# Editing a minibinder against a SUKH-4 family immunity protein

The surface covered by this binder is a largely hydrophobic stretch of a SUKH-4 family immunity protein from Streptomyces. It takes in an exposed strand edge, the face of a neighboring helix, several loops and an aromatic patch near the amino terminus. The binder has 68 residues, arranged as four helices and a short strand.

Target sequence: MSSAEDYEISFGLPAEFDDGYVWRRAVQESQGWKFPEGVEALIKIGNFPISAVVIDPATGIVYQYTDASMEAIPVHADVSSLAKTIGSFVAYVENYTRADDDEDVEYARRKREVDAIHDAIRLVDPLPFAHECSEWVEMSDNLEGGIYT

Starting binder sequence: MSDAELYKRLAKLYRSGVSFNKSHIIFALLLIEDPEQKERIIEFARFVFGDEFEELLEEYERRKRRRR

In silico complex, binder last:
């Protein structure tokens, strides 16, 4: 696929489409990749730090997908959950102000604040922090440690 | 949303290592048939792309009409 007009082909995933946009069960499994049960295709919509943000067009479920694990991990029930999660972390980082010189005090505060974000998101979606390999878990650990603040 | 606000929002997203592409979103909208899921993706694009959202929506509608 080499032009904007290629996006207009009929519904169905074209074989020549850049594999950076679409992962197809039949193609990827022949290469040793594991697809979630019942998923025929995953469409790239963006990037996490080390994996692709992909969506199952049939269900709307959002996965993280990486060559390293050859496995798609569900991380959001839908893109609304994705948006809420992004907004929560961006707002936290944007509004963060160090309140105390004692690093133990600041770590404890950041942990409480990140835990509150987790609680709020879990009210609408259990997936973002459920899998130990979720990139949101890694980002949360980094925020607690002060890396992004 | 002003250009300064869009830049600030995009800079925050890229600092976290999370990013999105308009072509990916348009392609997803063309492939997804469920109207409720389409609507959710449109609202997501509004959130991420801010002032550029109307241009994205116009391009999506143009490509959608050409498929017919």
């Amino acid at each position: 696929m080499s032009s904007a007009e290629d996006y207009e082909i009929s519904f169905g995933l074209p074989a020549e489409f850049d594999d950076g946009y679409v992962w197809r069960r039949a193609v990827q499994e022949s290469q040793g990749w594991k697809f979630p049960e019942g998923v025929e295709a995953l469409i790239k919509i963006g990037n996490f730090p080390i994996s692709a943000v992909v969506i199952d067009p049939a269900t709307g479920i959002v996965y993280q997908y990486t060559d390293a694990s050859m496995e798609a991990i569900p991380v959001h029930a839908d893109v609304s959950s994705l948006a809420k999660t992004i907004g929560s972390f961006v707002a936290y980082v944007e509004n963060y102000t160090r309140a105390d010189d004692d690093e133990d005090v600041e770590y404890a505060r950041r942990k409480r604040e990140v835990d509150a974000i987790h609680d709020a998101i879990r009210l609408v979606d259990p997936l973002p922090f459920a899998h130990e390999c979720s990139e949101w878990v890694e980002m949360s650990d980094n925020l607690e440690g002060g890396i992004y603040t | 949303m002003s250009d300064a606000e869009l830049y600030k929002r995009l800079a925050k997203l890229y600092r976290s290592g999370v990013s999105f592409n308009k072509s990916h979103i348009i392609f997803a909208l063309l492939l997804i048939e469920d109207p409720e899921q389409k609507e959710r993706i449109i609202e997501f694009a509004r959130f991420v792309f801010g002032d550029e959202f109307e241009e994205l929506l116009e391009e999506y509608e143009r490509r959608k009409r050409r498929r017919r």

None of these binders was made or assayed; all structures and outcomes are computed predictions.

At the start, binder Ser19 pairs its backbone with target Asn47, while binder Phe20 and Phe44 lie against the target helix around Leu82 and Ile86. Each step edits the best design so far, called the reference, and is compared with it.

## Step 1: Ser16 to Met

Ser16, in the binder's first helix, makes no lasting contact with the target. If it becomes Met, the binder is predicted to bind better, and this variant becomes the reference.

Met16 reaches target Phe89 and Tyr148. The binder also shifts, bringing its Lys12 against target Val93 and its Leu13 against target Val90. A long, flexible, nonpolar side chain probably fills space that serine leaves empty.

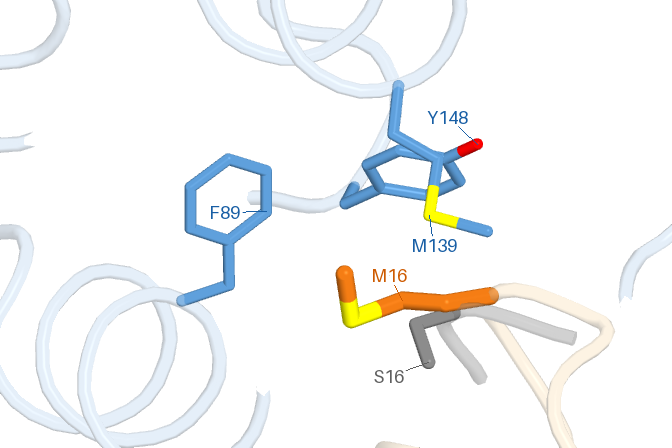
Ser16 to Met near target Phe89, Met139 and Tyr148, with the old side chain gray, the new one orange and target residues blue. Each close-up shows one of several predicted models, with close polar atoms joined by dashes; some don't hold up in repeat predictions, and the text doesn't count them.

## Step 2: His24 to Leu, Leu31 to Ala and Arg63 to Ser

In the second helix, His24 rests against target Tyr21, Lys44 and Ile45, and Leu31 against target Ile43. Arg63, in the fourth helix, grazes target Asp6. With all three edits, the binder is expected to bind more strongly, and they are carried forward.

Leu24 keeps Tyr21 and Lys44, Ala31 and Ser63 touch the target only lightly, and binder Phe27 gains contact with target Ile43. Leucine may suit the ring and lysine stem beside it better than polar histidine, but no edit can be credited separately.

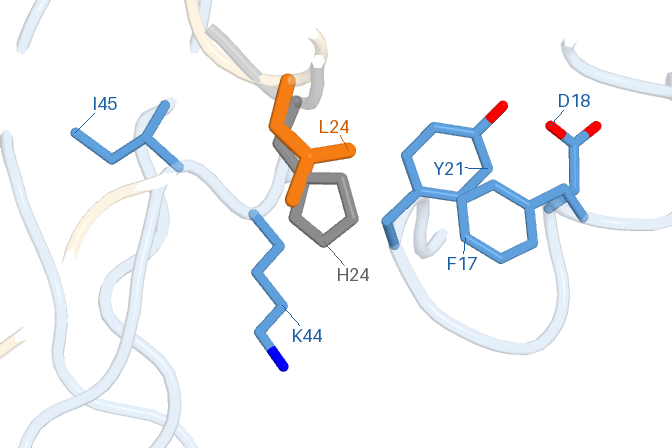
His24 to Leu, with target Phe17, Tyr21, Lys44 and Ile45.

## Step 3: Lys12 to Met, Leu30 to Met and Arg40 to His

Lys12 lies along target Val90, Val93 and Glu94. Leu30, in the second helix, meets target Tyr7, and Arg40, in the third, forms a salt bridge with target Asp78. The variant is predicted to bind about as strongly as the reference, which stays.

Met12 keeps both valines, Met30 turns to target Phe11, and His40 gives up the salt bridge. Either these changes matter little or they offset one another.

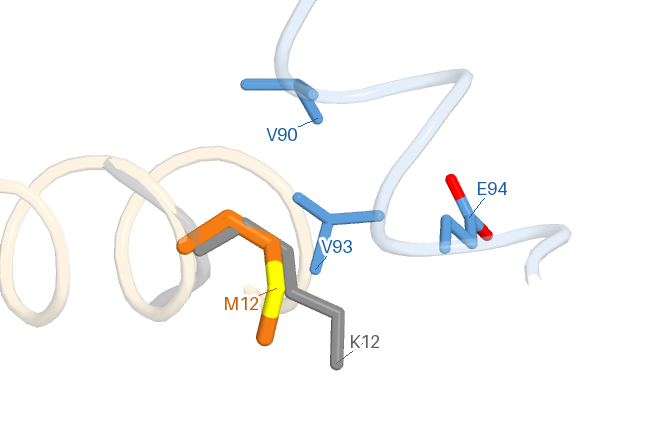
Lys12 to Met, with target Val90, Val93 and Glu94.

## Step 4: Gly17 to Ala and Phe27 to Asn

Gly17, in the loop before the binder's strand, brushes target Asn47, Phe48 and Pro49. Phe27, in the second helix, covers target Val22 and Ile43. If both edits are made, predicted binding is worse, and they are dropped.

Ala17 meets Pro49, but Asn27 has no stable partner. The binder moves, and its Arg40 and Tyr60 lose packing against target Asp78 and Phe11. Either the lost ring or the loss of glycine's backbone freedom could contribute; this step cannot separate them.

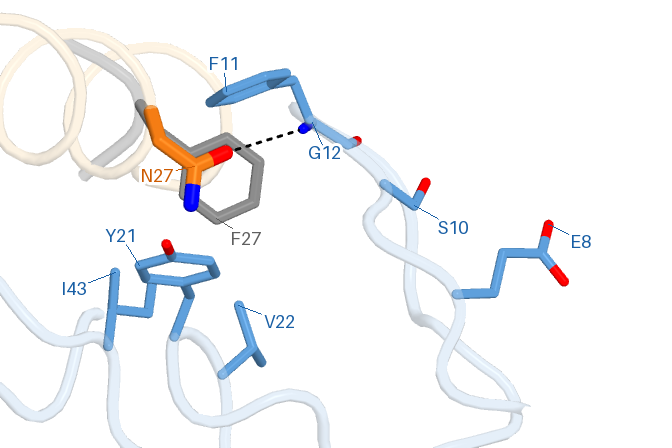
Phe27 to Asn, with target Phe11, Tyr21, Val22 and Ile43.

## Step 5: Met1 to Leu

Met1, at the binder's amino terminus, has no regular partner on the target. With Leu there, the binder is expected to bind just as strongly, so the reference stands.

Leu1 also stays clear of the target, which probably explains the indifference.

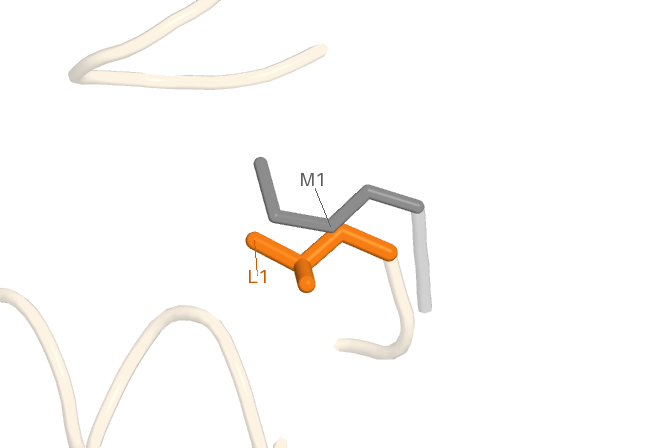
Met1 to Leu, with no target residue near enough to draw.

## Step 6: Val18 to Ile and Phe27 to Asn

Val18, just before the binder's strand, touches target Met139, and Phe27 covers target Val22 and Ile43. Modelled binding for this variant is about as strong as for the reference, which is retained.

Asn27 again loses the ring's contacts, while the larger Ile18 adds target Trp136. Phe27 therefore appears replaceable, although Ile18 may be compensating. The comparison also casts some suspicion on Ala17 in step 4, without isolating it.

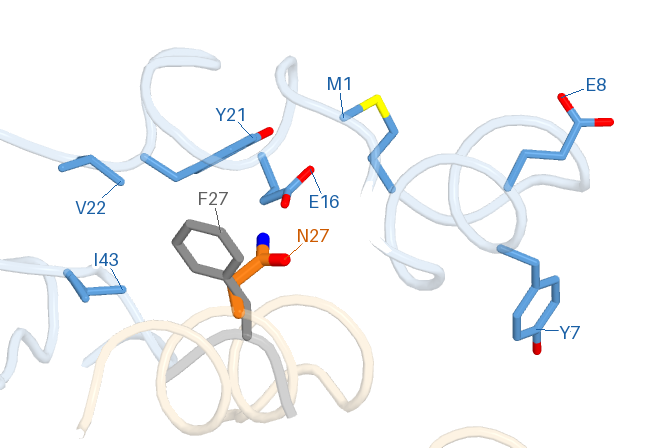
Phe27 to Asn, with target Tyr7, Tyr21, Val22 and Ile43.

## Step 7: Phe20 to Met and Glu59 to Asp

Phe20 projects from the binder's strand among target Ile45, Val53, Leu82 and Ile86. Glu59, in the fourth helix, skims target Phe11. If these edits are made, the binder is predicted to bind worse, and neither is kept.

Met20 retains Ile45 and Val53 but loses the two helix residues, and Asp59 falls out of contact. Methionine probably cannot span the hollow between target strand and helix as a broad ring does, though Asp59 may share the cost.

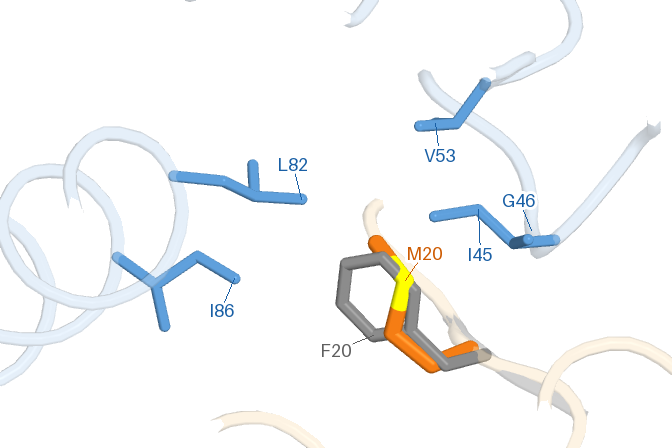
Phe20 to Met, with target Ile45, Val53, Leu82 and Ile86.

## Step 8: Leu30 to Met and Phe47 to Val

Leu30 meets target Tyr7, while Phe47, in the third helix, lies over target Ala83 and Ile86. Edited at both positions, the binder is expected to bind less strongly, so the reference is unchanged.

Met30 moves to target Ile9, and Val47 makes no sustained contact. Binder Lys12 and Met16 also lose target Val90 and Phe89. Since Met30 was tolerated among the edits of step 3, valine's short reach is the likelier cause.

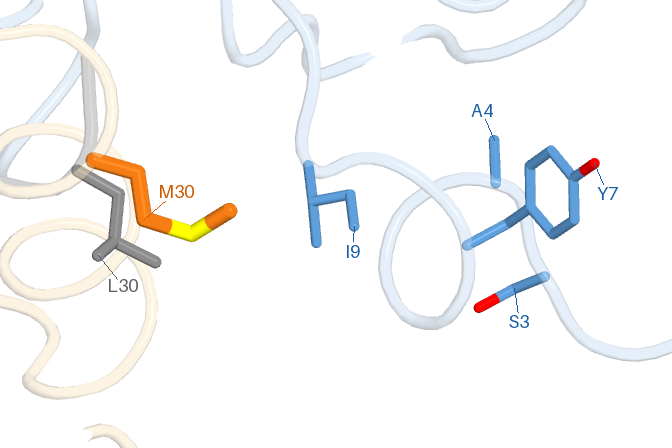
Leu30 to Met, with target Tyr7 and Ile9.

## Step 9: Arg40 to Asn

Arg40 lies against target Asp78 and forms a salt bridge with it. The Asn variant is predicted to bind about as strongly as the reference and is not adopted.

Asn40 only brushes target Asp78, Val79 and Ser80. This single edit agrees with step 3: the salt bridge seems to add little, perhaps because water competes well for both charges.

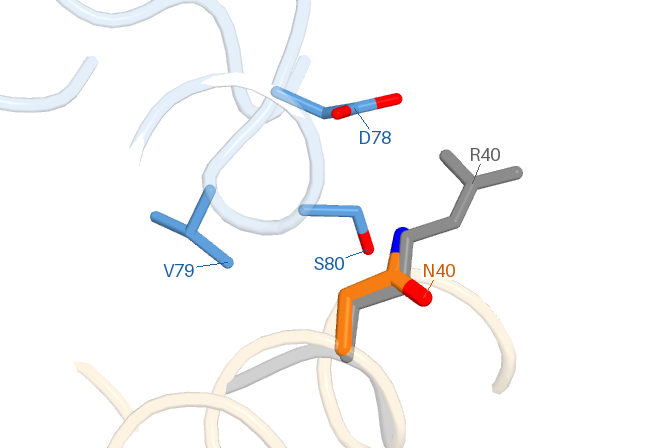
Arg40 to Asn, with target Asp78, Val79 and Ser80.

## Step 10: Phe44 to Tyr and Phe47 to Arg

Both rings extend from the third helix. Phe44 contacts target Val79, Leu82, Ala83 and Ile86, and Phe47 shares the last two. If both are replaced, predicted binding is far worse, and the variant is discarded.

The binder cannot be placed reliably, so its new contacts are unknown. A hydroxyl and a charge would both be costly to bury against this nonpolar face, and either or both may be responsible.

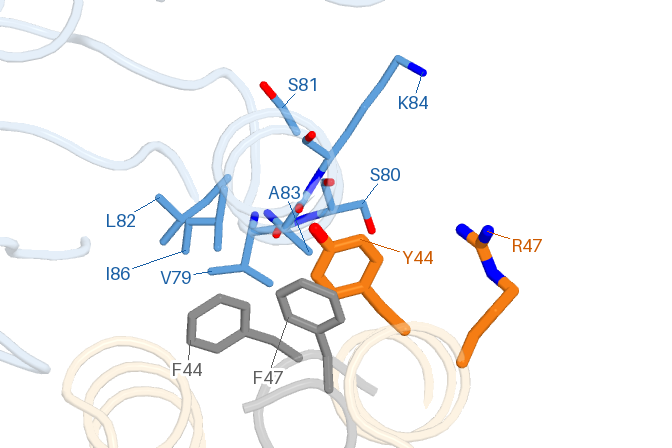
Phe44 to Tyr and Phe47 to Arg, overlaid on the earlier design's pose, with target Val79, Leu82, Ala83 and Ile86.

## Step 11: Phe20 to Arg and Phe27 to Leu

Phe20 sits among target Ile45, Val53, Leu82 and Ile86, and Phe27 covers target Val22 and Ile43. With these edits, the binder is expected to bind far less strongly, and the reference stays.

No dependable arrangement of the complex emerges. Given that position 27 tolerated Asn in step 6, the more plausible cause is the charge of Arg20 in a hydrophobic hollow.

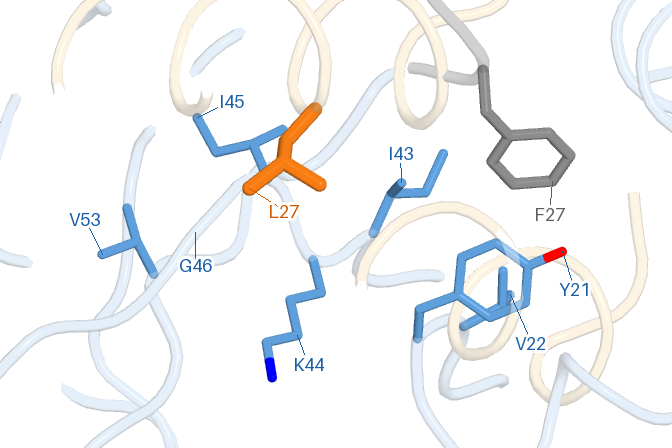
Phe27 to Leu, overlaid on the earlier design's pose, with target Tyr21, Val22 and Ile43.

## Step 12: Arg15 to Tyr

Arg15, in the first helix, donates a hydrogen bond to the backbone of target Tyr148. The variant's computed binding roughly matches that of the reference, so Arg15 remains.

Tyr15 rests against Tyr148 instead, apparently trading a polar contact for packing of similar value.

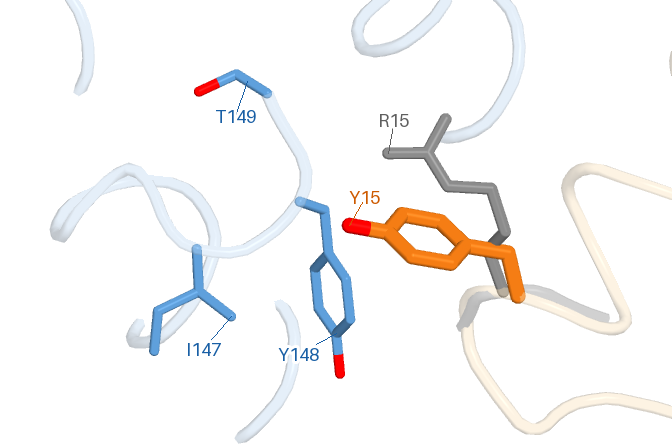
Arg15 to Tyr, with target Ile147, Tyr148 and Thr149.

## Step 13: Gln37 to Lys and Val48 to Leu

Both positions are in the third helix. Gln37 lightly touches target Thr59 and Gly60, while Val48 has no consistent contact. If both edits are made, the binder is predicted to bind better, and this variant becomes the reference.

Lys37 lies along target Ala58 and Thr59, and Leu48 just reaches target Ile86. Binder Arg9 gains target Val90, and Met16 gains target Val93 and Met139, while Val18 and Arg40 lose some packing. The longer side chains may seat the binder more snugly, and leucine favors a helix more than valine does, but their shares are unresolved.

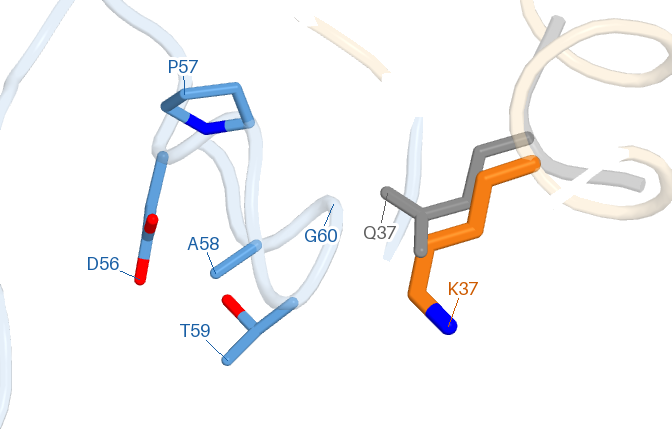
Gln37 to Lys, with target Pro57, Ala58, Thr59 and Gly60.

## Step 14: Lys8 to Glu and Arg67 to Met

Lys8, in the first helix, does not engage the target, and Arg67, near the binder's carboxyl terminus, grazes target Ser10. So edited, the binder is expected to bind just as strongly, and the reference holds.

Glu8 stays out of contact and Met67 remains marginal, suggesting that charge matters little at these peripheral positions.

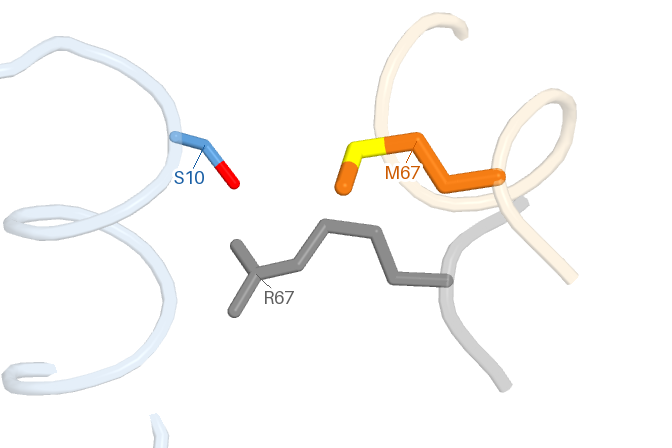
Arg67 to Met near target Ser10, with the old binder overlaid on the new pose.

## Step 15: Lys12 to Glu

Lys12 lies across target Val90 and Val93. The Glu variant is predicted to bind about as strongly as the reference and is set aside.

Glu12 keeps both contacts, as Met12 did. The valines probably need only the hydrocarbon stem that all three side chains offer.

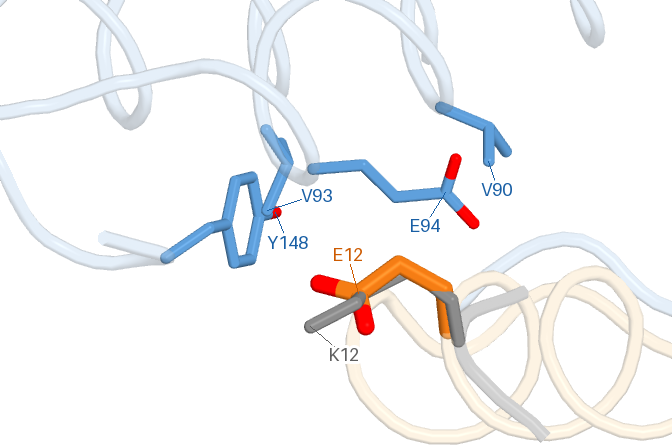
Lys12 to Glu, with target Val90, Val93 and Glu94.

## Step 16: Leu6 to Arg

Leu6, early in the first helix, lies outside the interface. If it becomes Arg, the binder is predicted to bind equally well, and the reference is kept.

Arg6 likewise finds no partner, so its charge probably goes unnoticed by the target.

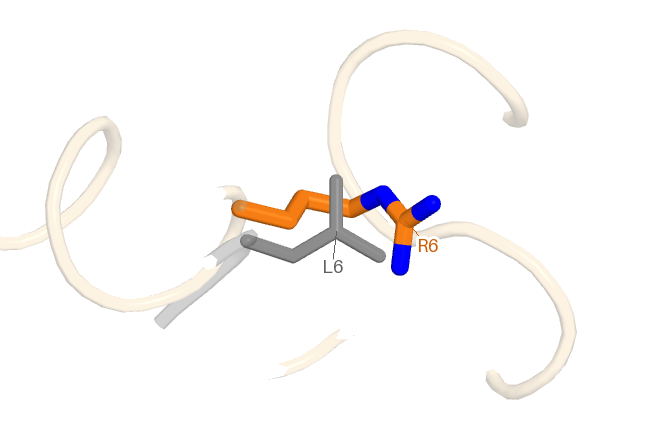
Leu6 to Arg, with no target residue within drawing range.

## Step 17: Lys12 to Glu, Tyr14 to Arg and Phe27 to Arg

Lys12 touches target Val90 and Val93, nearby Tyr14 has no steady partner, and Phe27 covers target Val22 and Ile43. With these three edits, the binder is expected to bind about as strongly, leaving the reference in place.

Glu12 holds the valines, Arg14 stays free, and Arg27 brushes target Asp19 and Tyr21. Position 27 seems open enough for a charged tip to escape toward water.

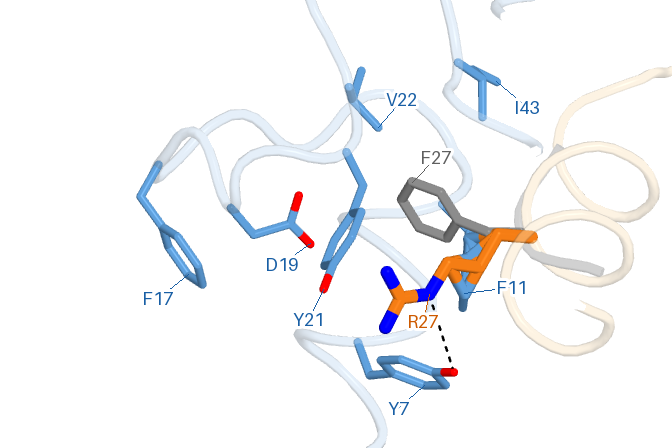
Phe27 to Arg, with target Asp19, Tyr21, Val22 and Ile43.

## Step 18: Ser23 to Ala

Ser23, in the second helix, sits against target Tyr7. Modelled binding of the Ala variant is level with the reference, so Ser23 stays.

Ala23 hydrogen-bonds to Tyr7 through its backbone, suggesting that the serine hydroxyl is dispensable.

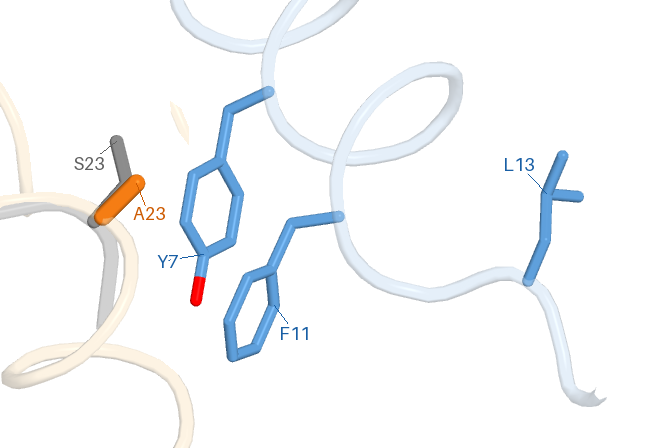
Ser23 to Ala, with target Tyr7, Phe11 and Leu13.

## Step 19: Leu6 to Arg and Phe27 to Arg

Leu6 is away from the target, and Phe27 covers target Val22 and Ile43. If both become Arg, the binder is predicted to bind equally well, and the edits are not kept.

Arg6 remains free. Arg27 touches Ile43 and forms a salt bridge with target Asp18, while binder Leu24 loses target Phe17. Because the salt bridge was absent in step 17, with the same outcome, it probably contributes little.

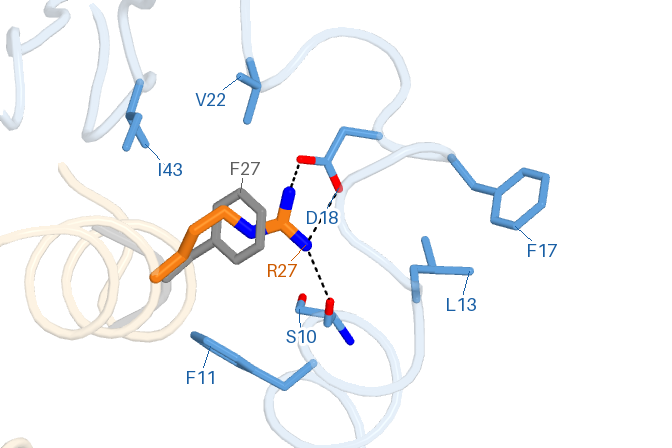
Phe27 to Arg, with target Phe17, Asp18, Val22 and Ile43.

## The resulting design

The best design is the reference from step 13. It carries Ser16 to Met, His24 to Leu, Leu31 to Ala, Gln37 to Lys, Val48 to Leu and Arg63 to Ser. It is predicted to bind far better than the starting binder, with a confidently modelled interface.

Final binder sequence: MSDAELYKRLAKLYRMGVSFNKSLIIFALLAIEDPEKKERIIEFARFLFGDEFEELLEEYERSKRRRR

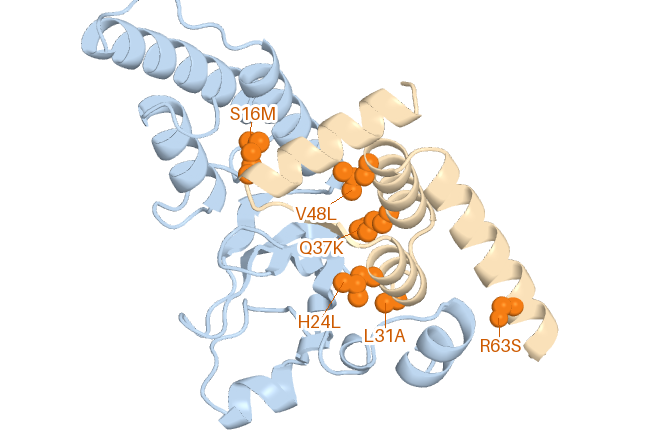
The whole final complex, with the target pale blue, the binder pale orange and side chains that differ from the start as orange spheres.

## What this target wants from a binder

The predictions favor a hydrophobic center beside a paired strand. Binder Ser19 and Asn21 make backbone hydrogen bonds with target Asn47 and Ile45. Binder Phe20 fills the hollow lined by target Ile45, Val53, Leu82 and Ile86, while Phe44 and Phe47 cover the target helix from Val79 to Ile86. Variants that shrink these rings or add polarity or charge are all predicted to bind worse, although none changes a single ring alone.

Around this center, the predictions favor reach and nonpolar packing. The clearest case is Met at binder position 16, which finishes against target Val93, Met139 and Tyr148. Leu24 against target Tyr21 and Lys44, Lys37 along the target's Ala58 loop, and Leu48, Ala31 and Ser63 are supported only in their respective combinations.

The margins appear more permissive. Binder position 12 accepts a long side chain of either charge or none, position 27 can take polar residues, and position 40 does not need its salt bridge. The predictions favor keeping the three central rings and filling unused nonpolar space beside them, and they warn against putting charged or polar groups into that center.